# Nanobody variants against the putative metallo-hydrolase YflN

The target is the putative metallo-hydrolase YflN from Bacillota.

Target sequence: MKNTDTTLNFKMLTLEHNPFGASAAIYPTLLWDDNGATLVDVGYPGQLKELTTAVEQAGVWLKQIRRIVFTHQDWDHIGNVSDLQDALGNEAEIYTHANERDYIEGVVPYIKMTPQRIEARIQSLPENIREQAAALFANIPTVHVHKTFQDKDVLPFHDGVQVIHTPGHTPGHICLYLRNHRMLIAGDQLRIQDEILVGPAPEHTADMRSALESLRKLQDYDIDYVICYHGGLYGPQASVRIAQLVAEAAS

Starting nanobody, numbered sequentially: QVQLVETGGGLVQPGGSLRLSCTASGFTSDGLDSHWVRQAPGKGLEWLSSINQSGTKRSYADSVKGRFTISRDNAKNTLYLQMNSLQPDDTAVYFCARFKFDRAEYLDSYWGQGTQVTVSS

Structure prediction before any mutation:
């Protein structure tokens, strides 16, 4: 039986991204209780319709969203924020780790999305697809961060949700640990590749040494299931696989 | 320096077959899937097929399913597209690419220059 309003509800959302007519997905998370709803990451620029549909299919009205938590700065996690806030009347409070704030607020360039890197990448593409690529990158948002978290902070608006600072992929990358469900919302700290749980991608990780230390840190938590932003749900007994990943990284 | 080179395009009659090849050089393992994408005259890019790095998972667009087969030979660093039952509307430039759909496709992607396929009597 599902408990009363004091029980946290959550849903892994499936957000389809259809490049070139293909089918692909990313997996933000919806949290909700009597204190309203929270989105953990919000998808690519232009995905408001898809996000709204996914939230409403979970039985939550979009306007119930009072808070947005970013796991980190990458544009496939934050990209929909401007359109979402517009739909919410700019009333949602935005939270992230303190070490992500300056990037998300536009004080410094995004680590992976500097103007120089974007231009170099566009120029490396075949000429007939450069215009499409340029259009994709034209609307990378910045947004005001209302409050920040530190490691081990507990969310003040949902019971049993703890922040884990897992730097490496970005300096302020976080996971959220749902203690009562033994569930990790992993952002990009863990991924599913070919149905296998794997650690951070070296080629997409700003500081691999820190990312591996963060992976070891997860062994301090009892984790049965992991929501991976890339790949979806992994489990049960995710802690067993995480221990294997740590052991593999040590060799 | 990473480079992808497509070969095997050309002129073929309706109902005919072609096999495209895409050879990679300068490549390191990057966790990216391999893809075939085409662009018909006056149209945008159309994804056709994908195969994962190990070759164990393959997917196809509905427009080519049953007619096209993706495969790879990791020892030769080569990706293949077998195209059967070709029709005039398969006329396009065919590209091979490496990217992940669920990330910034153009930031973390590699593309070949393309090879022309023309289906005409």
């Amino acid at each position: 039986m599902k408990n009363t309003d004091t029980t946290l509800n959550f849903k892994m959302l499936t957000l389809e991204h259809n490049p070139f007519g293909a089918s692909a997905a990313i997996y933000p998370t919806l949290l909700w209780d009597d204190n309203g709803a929270t989105l953990v990451d919000v998808g690519y620029p232009g995905q408001l319709k898809e996000l709204t549909t996914a939230v409403e299919q979970a039985g939550v009205w979009l306007k119930q969203i009072r808070r947005i938590v970013f796991t980190h700065q990458d544009w496939d996690h934050i990209g929909n924020v401007s359109d979402l806030q517009d739909a919410l009347g700019n009333e949602a409070e935005i939270y992230t780790h303190a070490n992500e704030r300056d990037y998300i607020e536009g004080v410094v360039p995004y680590i992976k999305m500097t103007p120089q890197r974007i231009e170099a990448r566009i120029q490396s593409l075949p000429e007939n697809i450069r215009e499409q690529a340029a259009a994709l990158f034209a609307n990378i948002p910045t947004v005001h961060v209302h409050k920040t978290f530190q490691d081990k902070d507990v969310l003040p608006f949902h019971d049993g949700v703890q922040v884990i600072h897992t730097p490496g992929h970005t300096p302020g990358h976080i996971c959220l640990y749902l203690r009562n469900h033994r569930m990790l919302i992993a952002g990009d700290q863990l991924r599913i590749q070919d149905e296998i749980l794997v650690g951070p991608a070296p080629e997409h990780t700003a500081d691999m040494r820190s990312a591996l230390e963060s992976l070891r840190k997860l062994q301090d938590y009892d984790i049965d299931y992991v929501i991976c932003y890339h790949g979806g749900l992994y489990g049960p007994q995710a802690s067993v696989r995480i221990a294997q990943l740590v052991a593999e990284a040590a060799s | 320096q990473v480079q992808l080179v497509e070969t095997g395009g050309g002129l073929v009659q309706p109902g005919g077959s072609l096999r495209l090849s895409c050879t990679a050089s300068g490549f390191t393992s990057d966790g990216l899937d391999s893809h075939w994408v085409r662009q018909a005259p006056g149209k945008g890019l159309e994804w056709l097929s994908s195969i994962n790095q190990s070759g164990t998972k393959r997917s196809y667009a509905d427009s080519v399913k049953g007619r096209f087969t993706i495969s790879r030979d990791n020892a030769k660093n080569t990706l293949y597209l077998q195209m059967n039952s070709l029709q005039p509307d398969d006329t396009a430039v065919y590209f091979c690419a490496r990217f992940k759909f669920d990330r910034a496709e153009y930031l973390d992607s590699y593309w070949g220059q393309g090879t022309q396929v023309t289906v005409s009597s």

All structures and changes in binding described here are computed, not measured.

## Round 1: D102E/R103K/S109D

In the binder's CDR3, D102 and R103 contact target Y44 and H230, R103 also pairs with target D188, and S109 makes a backbone hydrogen bond with target R121. The predicted effect of D102E/R103K/S109D is neutral for binding.

K103 adds salt bridges to target D74 and D76, while E102 loses its hydrogen bonds to H230, so gains and losses may cancel. The start remains the working design.

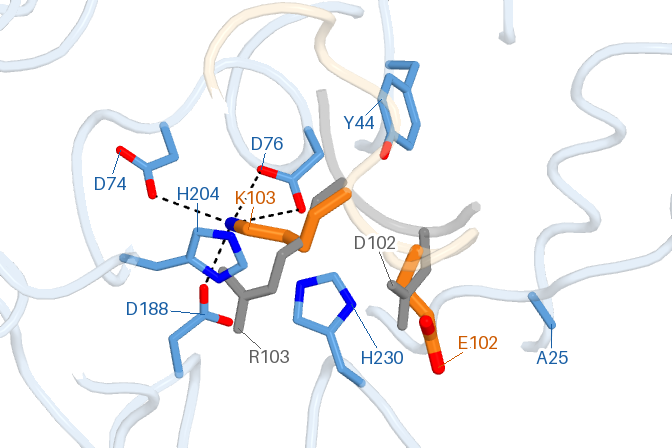
R103K and D102E near target D74, D76, D188 and H230, with old side chains gray, new ones orange and target residues blue. Each close-up shows one of several predicted models, with close polar atoms joined by dashes; some don't hold up in repeat predictions, and the text doesn't count them.

## Round 2: K57S/Y110W

CDR2 residue K57 grazes target D194 and E195, and CDR3 residue Y110 grazes target R121. The K57S/Y110W variant is predicted to associate about as readily as the working design.

Neither replacement holds a steady contact, suggesting that these side chains contribute little here. Neither is kept.

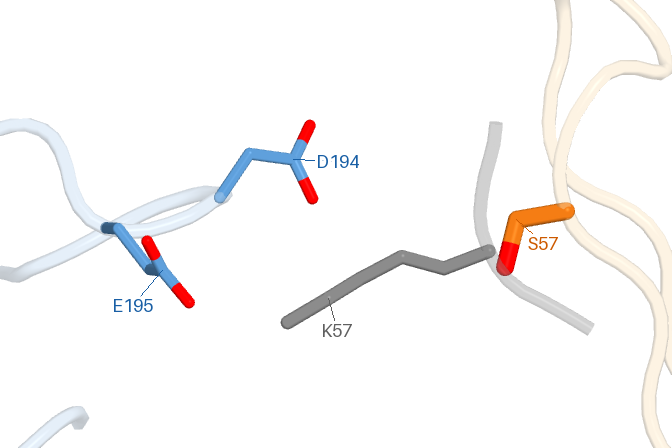
K57S beside target D194 and E195.

## Round 3: D102E/Y106F

Binder D102 hydrogen-bonds to target Y44 and H230. Binder Y106 lies against a hydrophobic target patch (F20, L125, A133, L136, F137) and hydrogen-bonds to Q132. In the model, D102E/Y106F leaves binding essentially as it was.

F106 retains most of the patch without the Q132 bond, and E102 makes only glancing contact. The tyrosine hydroxyl appears dispensable here. The working design stands.

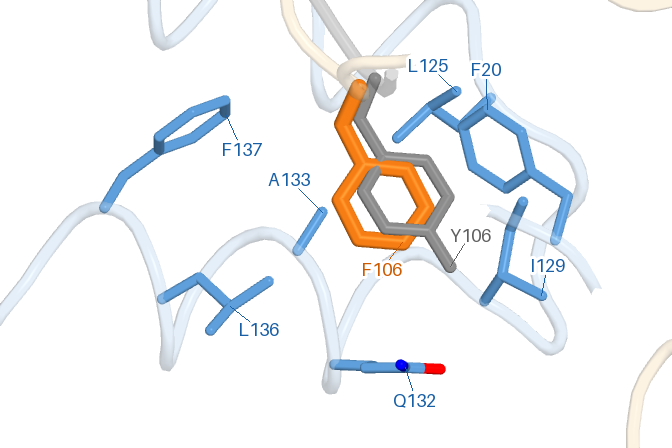
Y106F among target F20, L125, Q132 and L136.

## Round 4: E105F/Y106F

Binder E105 rests on target P19, while Y106 occupies the hydrophobic patch. The computed effect of E105F/Y106F is neutral, and the pair is set aside.

F105 reaches target P19 and F20, but binder R103 loses its salt bridge to target D188, possibly offsetting the added nonpolar contact.

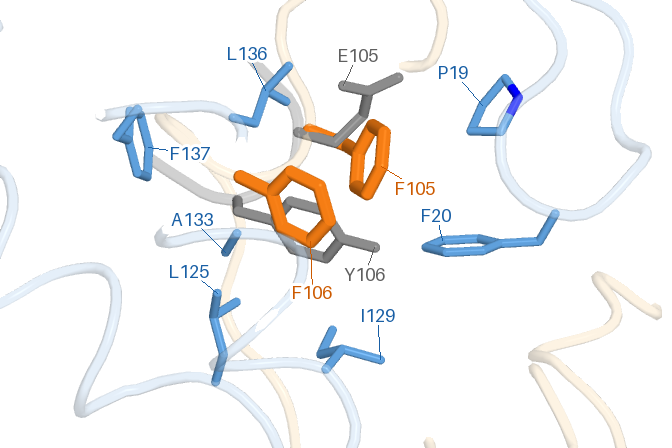
E105F and Y106F with target P19, F20, L125 and F137.

## Round 5: Y106H/S109E

Binder Y106, in the patch, and S109 both form backbone hydrogen bonds with target R121. The Y106H/S109E variant is expected to associate less readily than the working design and is dropped.

It cannot be placed reliably on the target. The more polar histidine may suit the patch poorly, but its effect is inseparable from that of S109E.

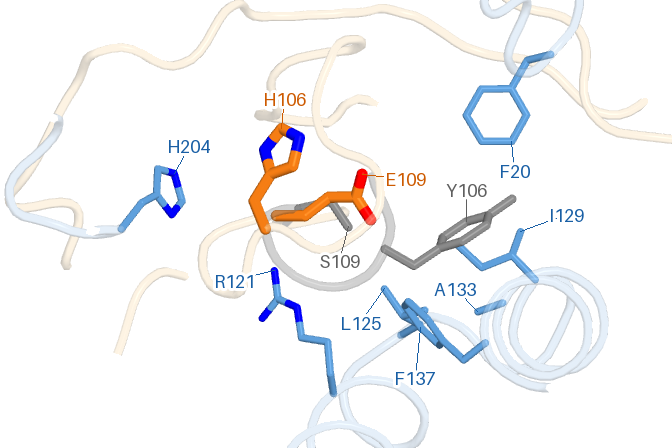
Y106H and S109E overlaid on the earlier design's pose, near target F20, R121 and L125.

## Round 6: K100N/Y106I/L107I

Binder K100 brushes target Q193, Y106 covers the patch, and L107 touches target M113, R121 and F137. What K100N/Y106I/L107I does is leave predicted binding about where it was.

I106 retains target F20, L125 and A133, I107 adds target W75, and N100 stays peripheral. Preserved hydrophobic contact may explain why an aromatic ring at 106 is not essential. Nothing is carried forward.

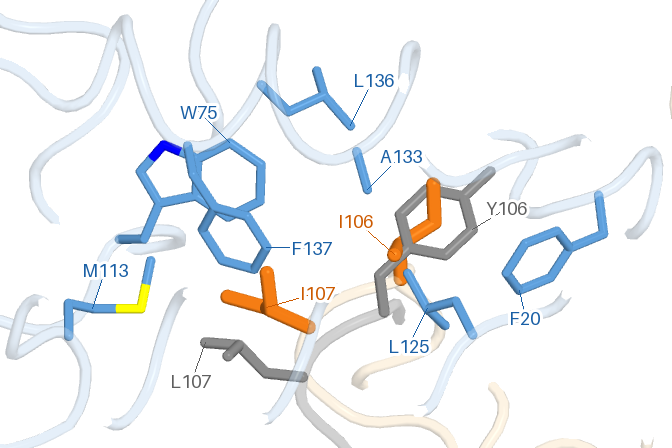
Y106I and L107I among target F20, W75, M113 and L125.

## Round 7: D102K/Y106V

This pair reverses the charge of binder D102, beside target Y44 and H230, and shrinks Y106 in the patch. The predicted effect is strongly unfavorable for binding, and both mutations are discarded.

No dependable pose emerges. Valine may cover too little of the patch, or lysine may be unsuitable where aspartate and glutamate are tolerated.

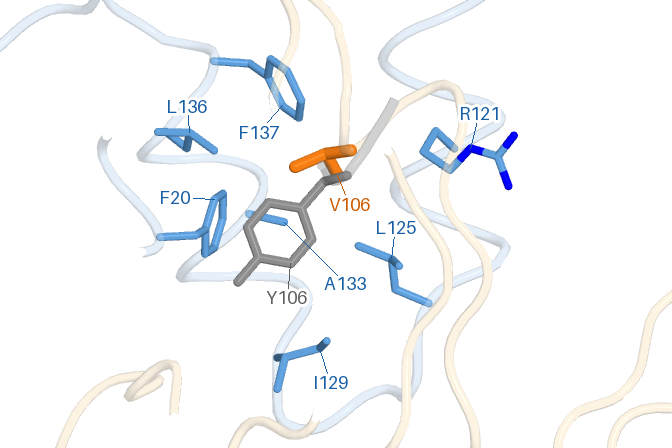
Y106V with target F20, L125, A133 and L136.

## Round 8: N52H/Y106L/D108Q

CDR2 residue N52 hydrogen-bonds to target D194, while binder Y106 meets the patch and D108 touches target H204. The N52H/Y106L/D108Q variant is predicted to associate less readily than the working design and is not retained.

Its placement is uncertain, so contacts offer no explanation. Since isoleucine is tolerated at 106, loss of the ring is not a sufficient reason.

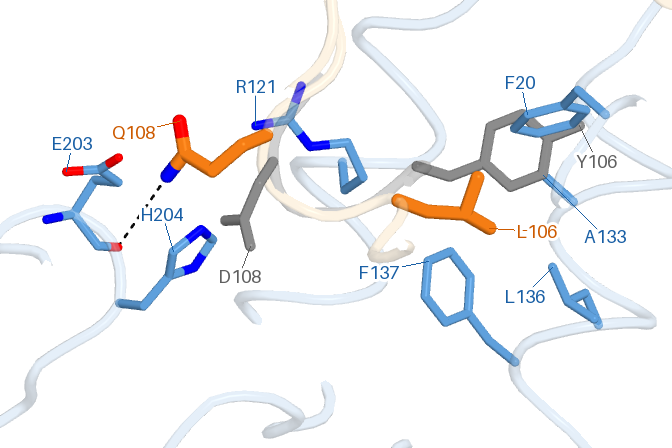
Y106L and D108Q near target F20, L136, E203 and H204.

## Round 9: F101P/R103Y/D108A

Binder F101 lies on target P19, A22 and A24, R103 pairs with target D188, and D108 touches target H204. F101P/R103Y/D108A leaves modelled binding basically unchanged and is not adopted.

P101 and A108 make little contact, whereas Y103 lies against target A201, H204 and H230. That packing, with a new backbone hydrogen bond between binder A104 and target Y44, may compensate.

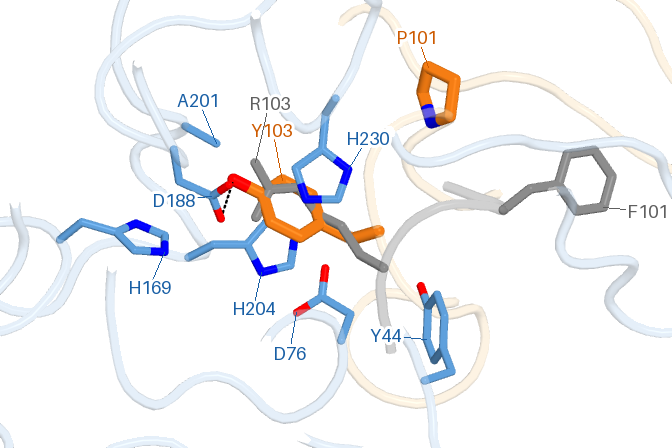
R103Y and F101P with target Y44, A201, H204 and H230.

## Round 10: F99A/L107D

Binder F99 touches target F20, and L107 sits against target M113, R121 and F137. The predicted effect of F99A/L107D is neutral, so the working design stays.

A99 has no stable partner, and D107 only skims target R121. The contacts do not explain why removing two hydrophobic side chains costs so little.

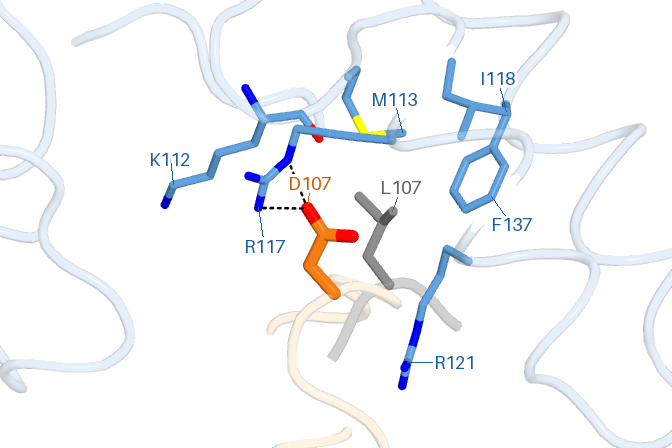
L107D near target M113, R121 and F137.

## Round 11: R103G/D108E

Binder R103 bridges to target D188 but lies near the like-charged R191, and binder D108 touches target H204. The R103G/D108E variant is computed to associate as readily as the working design, which is retained.

G103 makes backbone hydrogen bonds with target Y44 and W75, and E108 pairs with target R117. These bonds and reduced repulsion may balance the lost arginine contacts.

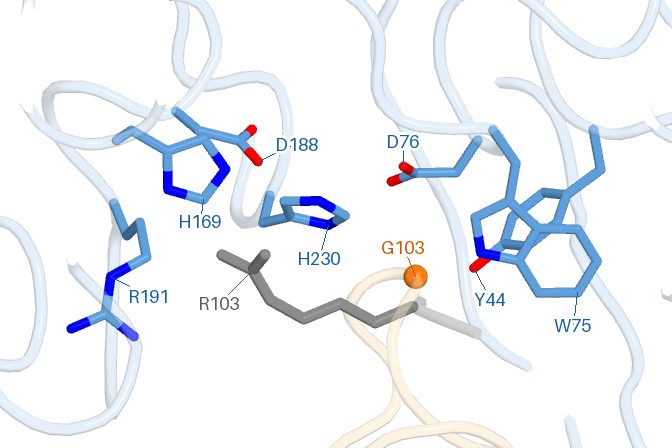
R103G with target Y44, W75, D188 and R191.

## Round 12: R103K/A104F

Binder R103 contacts target Y44, D188, H204 and H230, and the small A104 touches target W75. What R103K/A104F does is boost predicted binding, and the variant becomes the working design.

K103 forms salt bridges with target D74, D76 and D188. F104 lies against target P19 and F20 and makes a backbone hydrogen bond with Y44. The same lysine bridges bring no net gain in round 1, which points toward the added aromatic packing, although no variant isolates A104F.

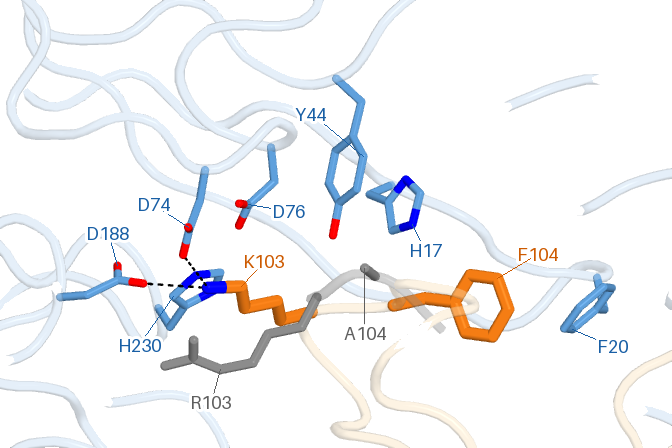
R103K and A104F among target F20, Y44, D74, D76 and D188.

## Round 13: D102G/E105F/L107D

Binder D102 now contacts target H230, E105 lies on target W75 near D74 and D76, and L107 touches target M113, I118, R121 and F137. The predicted effect of D102G/E105F/L107D is unfavorable, and the set is dropped.

The model gives no trustworthy pose. E105F and L107D each appear in earlier neutral variants, so glycine's flexibility, the combination or the altered loop may be responsible.

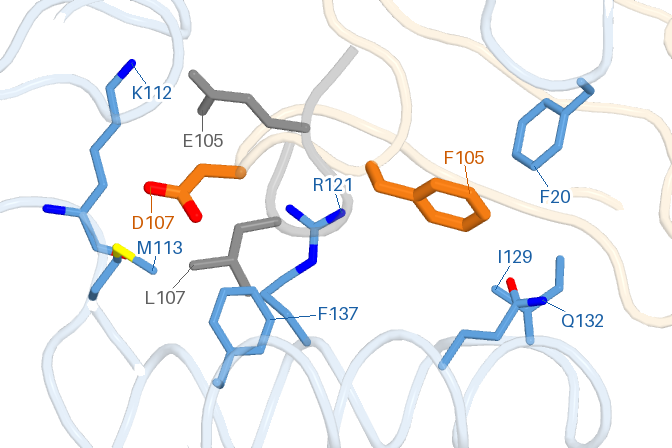
E105F and L107D overlaid on the earlier design's pose, near target F20, M113, R121 and F137.

## Round 14: K100D/F101L/K103R

Binder K100 touches target H204 near the positive R191, F101 rests on target S23 and A24, and K103 pairs with three target aspartates. The K100D/F101L/K103R variant is predicted to associate far more readily than the working design and replaces it.

D100 only brushes target H204, L101 settles on target P19 and A22, and the restored R103 keeps just the D188 bridge. Binder E105 gains a salt bridge to target K112. Relief of repulsion at 100 and a better fit at 101 are plausible causes, but neither is tested alone.

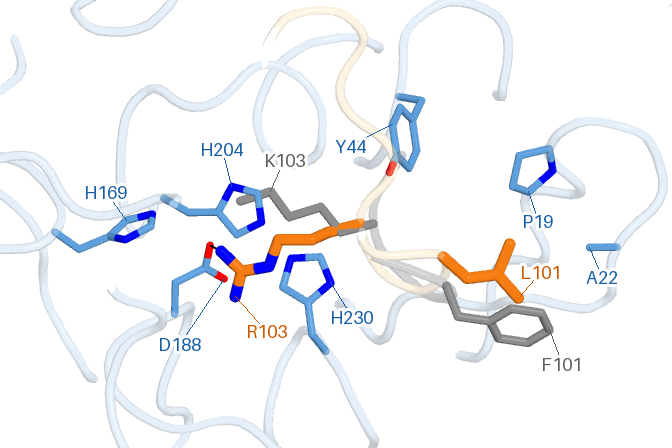
K103R and F101L with target P19, A22, D188 and H230.

## Round 15: G31D/D108S

CDR1 residue G31 scarcely reaches target Q193 and E203, while binder D108 pairs with target R117 and hydrogen-bonds to H204. G31D/D108S boosts modelled binding, and both mutations enter the working design.

D31 contacts target P202, and S108 hydrogen-bonds to target R117 and E203. Binder Y110 also engages E203. A neutral serine may let this acidic target residue approach more easily, though the CDR1 contact could contribute too.

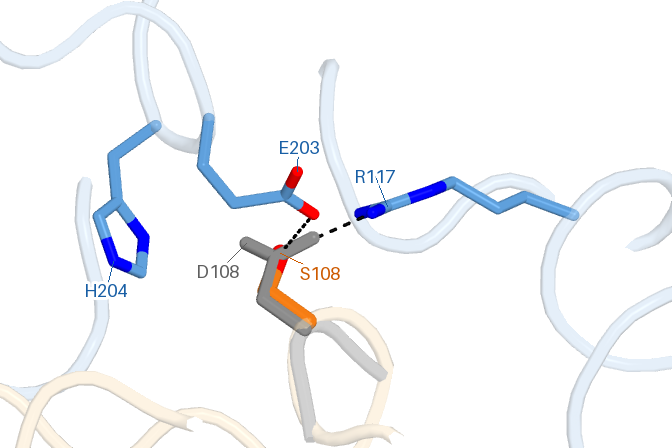
D108S beside target R117, E203 and H204.

## Round 16: S29F/R103Y/Y106F

CDR1 residue S29 has no lasting contact, binder R103 pairs with target D188, and Y106 hydrogen-bonds to target Q132. The predicted effect of S29F/R103Y/Y106F is unfavorable, and the working design is unchanged.

F29 finds no partner, Y103 trades the salt bridge for a hydrogen bond, and F106 loses the Q132 bond. Binder D31 also leaves target P202. Both CDR3 mutations occur in earlier neutral variants, so these losses may matter only in this setting, or S29F may disturb CDR1.

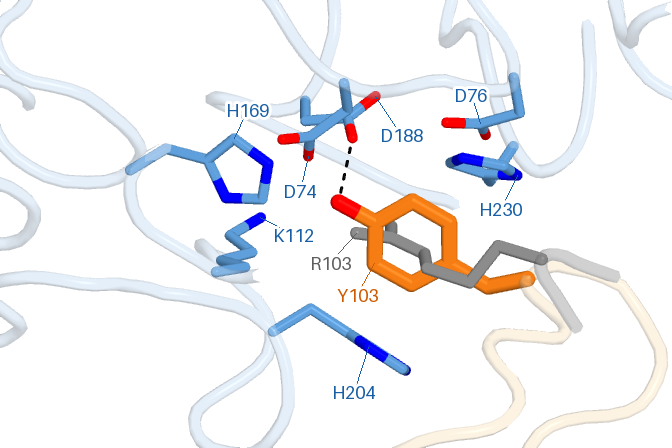
R103Y among target D188, H204 and H230.

## The G31D/K100D/F101L/A104F/D108S design

The round 15 variant ranks highest, with a confidently modelled interface and far better predicted binding than the start.

Final sequence: QVQLVETGGGLVQPGGSLRLSCTASGFTSDDLDSHWVRQAPGKGLEWLSSINQSGTKRSYADSVKGRFTISRDNAKNTLYLQMNSLQPDDTAVYFCARFDLDRFEYLSSYWGQGTQVTVSS

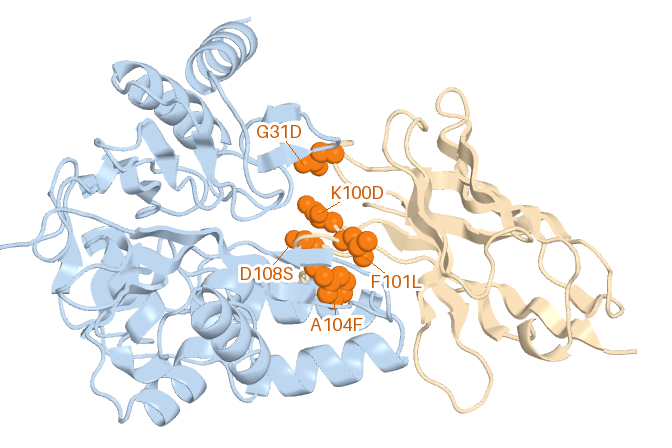
The whole final complex, with the target pale blue, the binder pale orange and side chains that differ from the start as orange spheres.

## What the predictions favor

CDR3 carries most of the modelled interface, supported by framework residues L45, W47, F95 and W111 around target F20, P126 and I129. The predictions favor hydrophobic side chains facing target P19, F20 and A22, namely binder L101 and F104. They also favor bulky, largely nonpolar residues against the target helices, with tyrosine at 106 and leucine at 107.

On the polar side, the preferred combination has aspartate rather than lysine at binder position 100, arginine at 103 for target D188, and glutamate at 105 for target K112. Serine at 108 bonds to target R117 and E203, and aspartate at 31 reaches target P202. Position 103 tolerates varied side chains in the starting design.

Because every variant combines mutations, these preferences apply to sets of residues. The predictions argue against combinations that put lysine or glycine at 102, place histidine, valine or leucine at 106, or remove both the R103 salt bridge and the Y106 hydroxyl.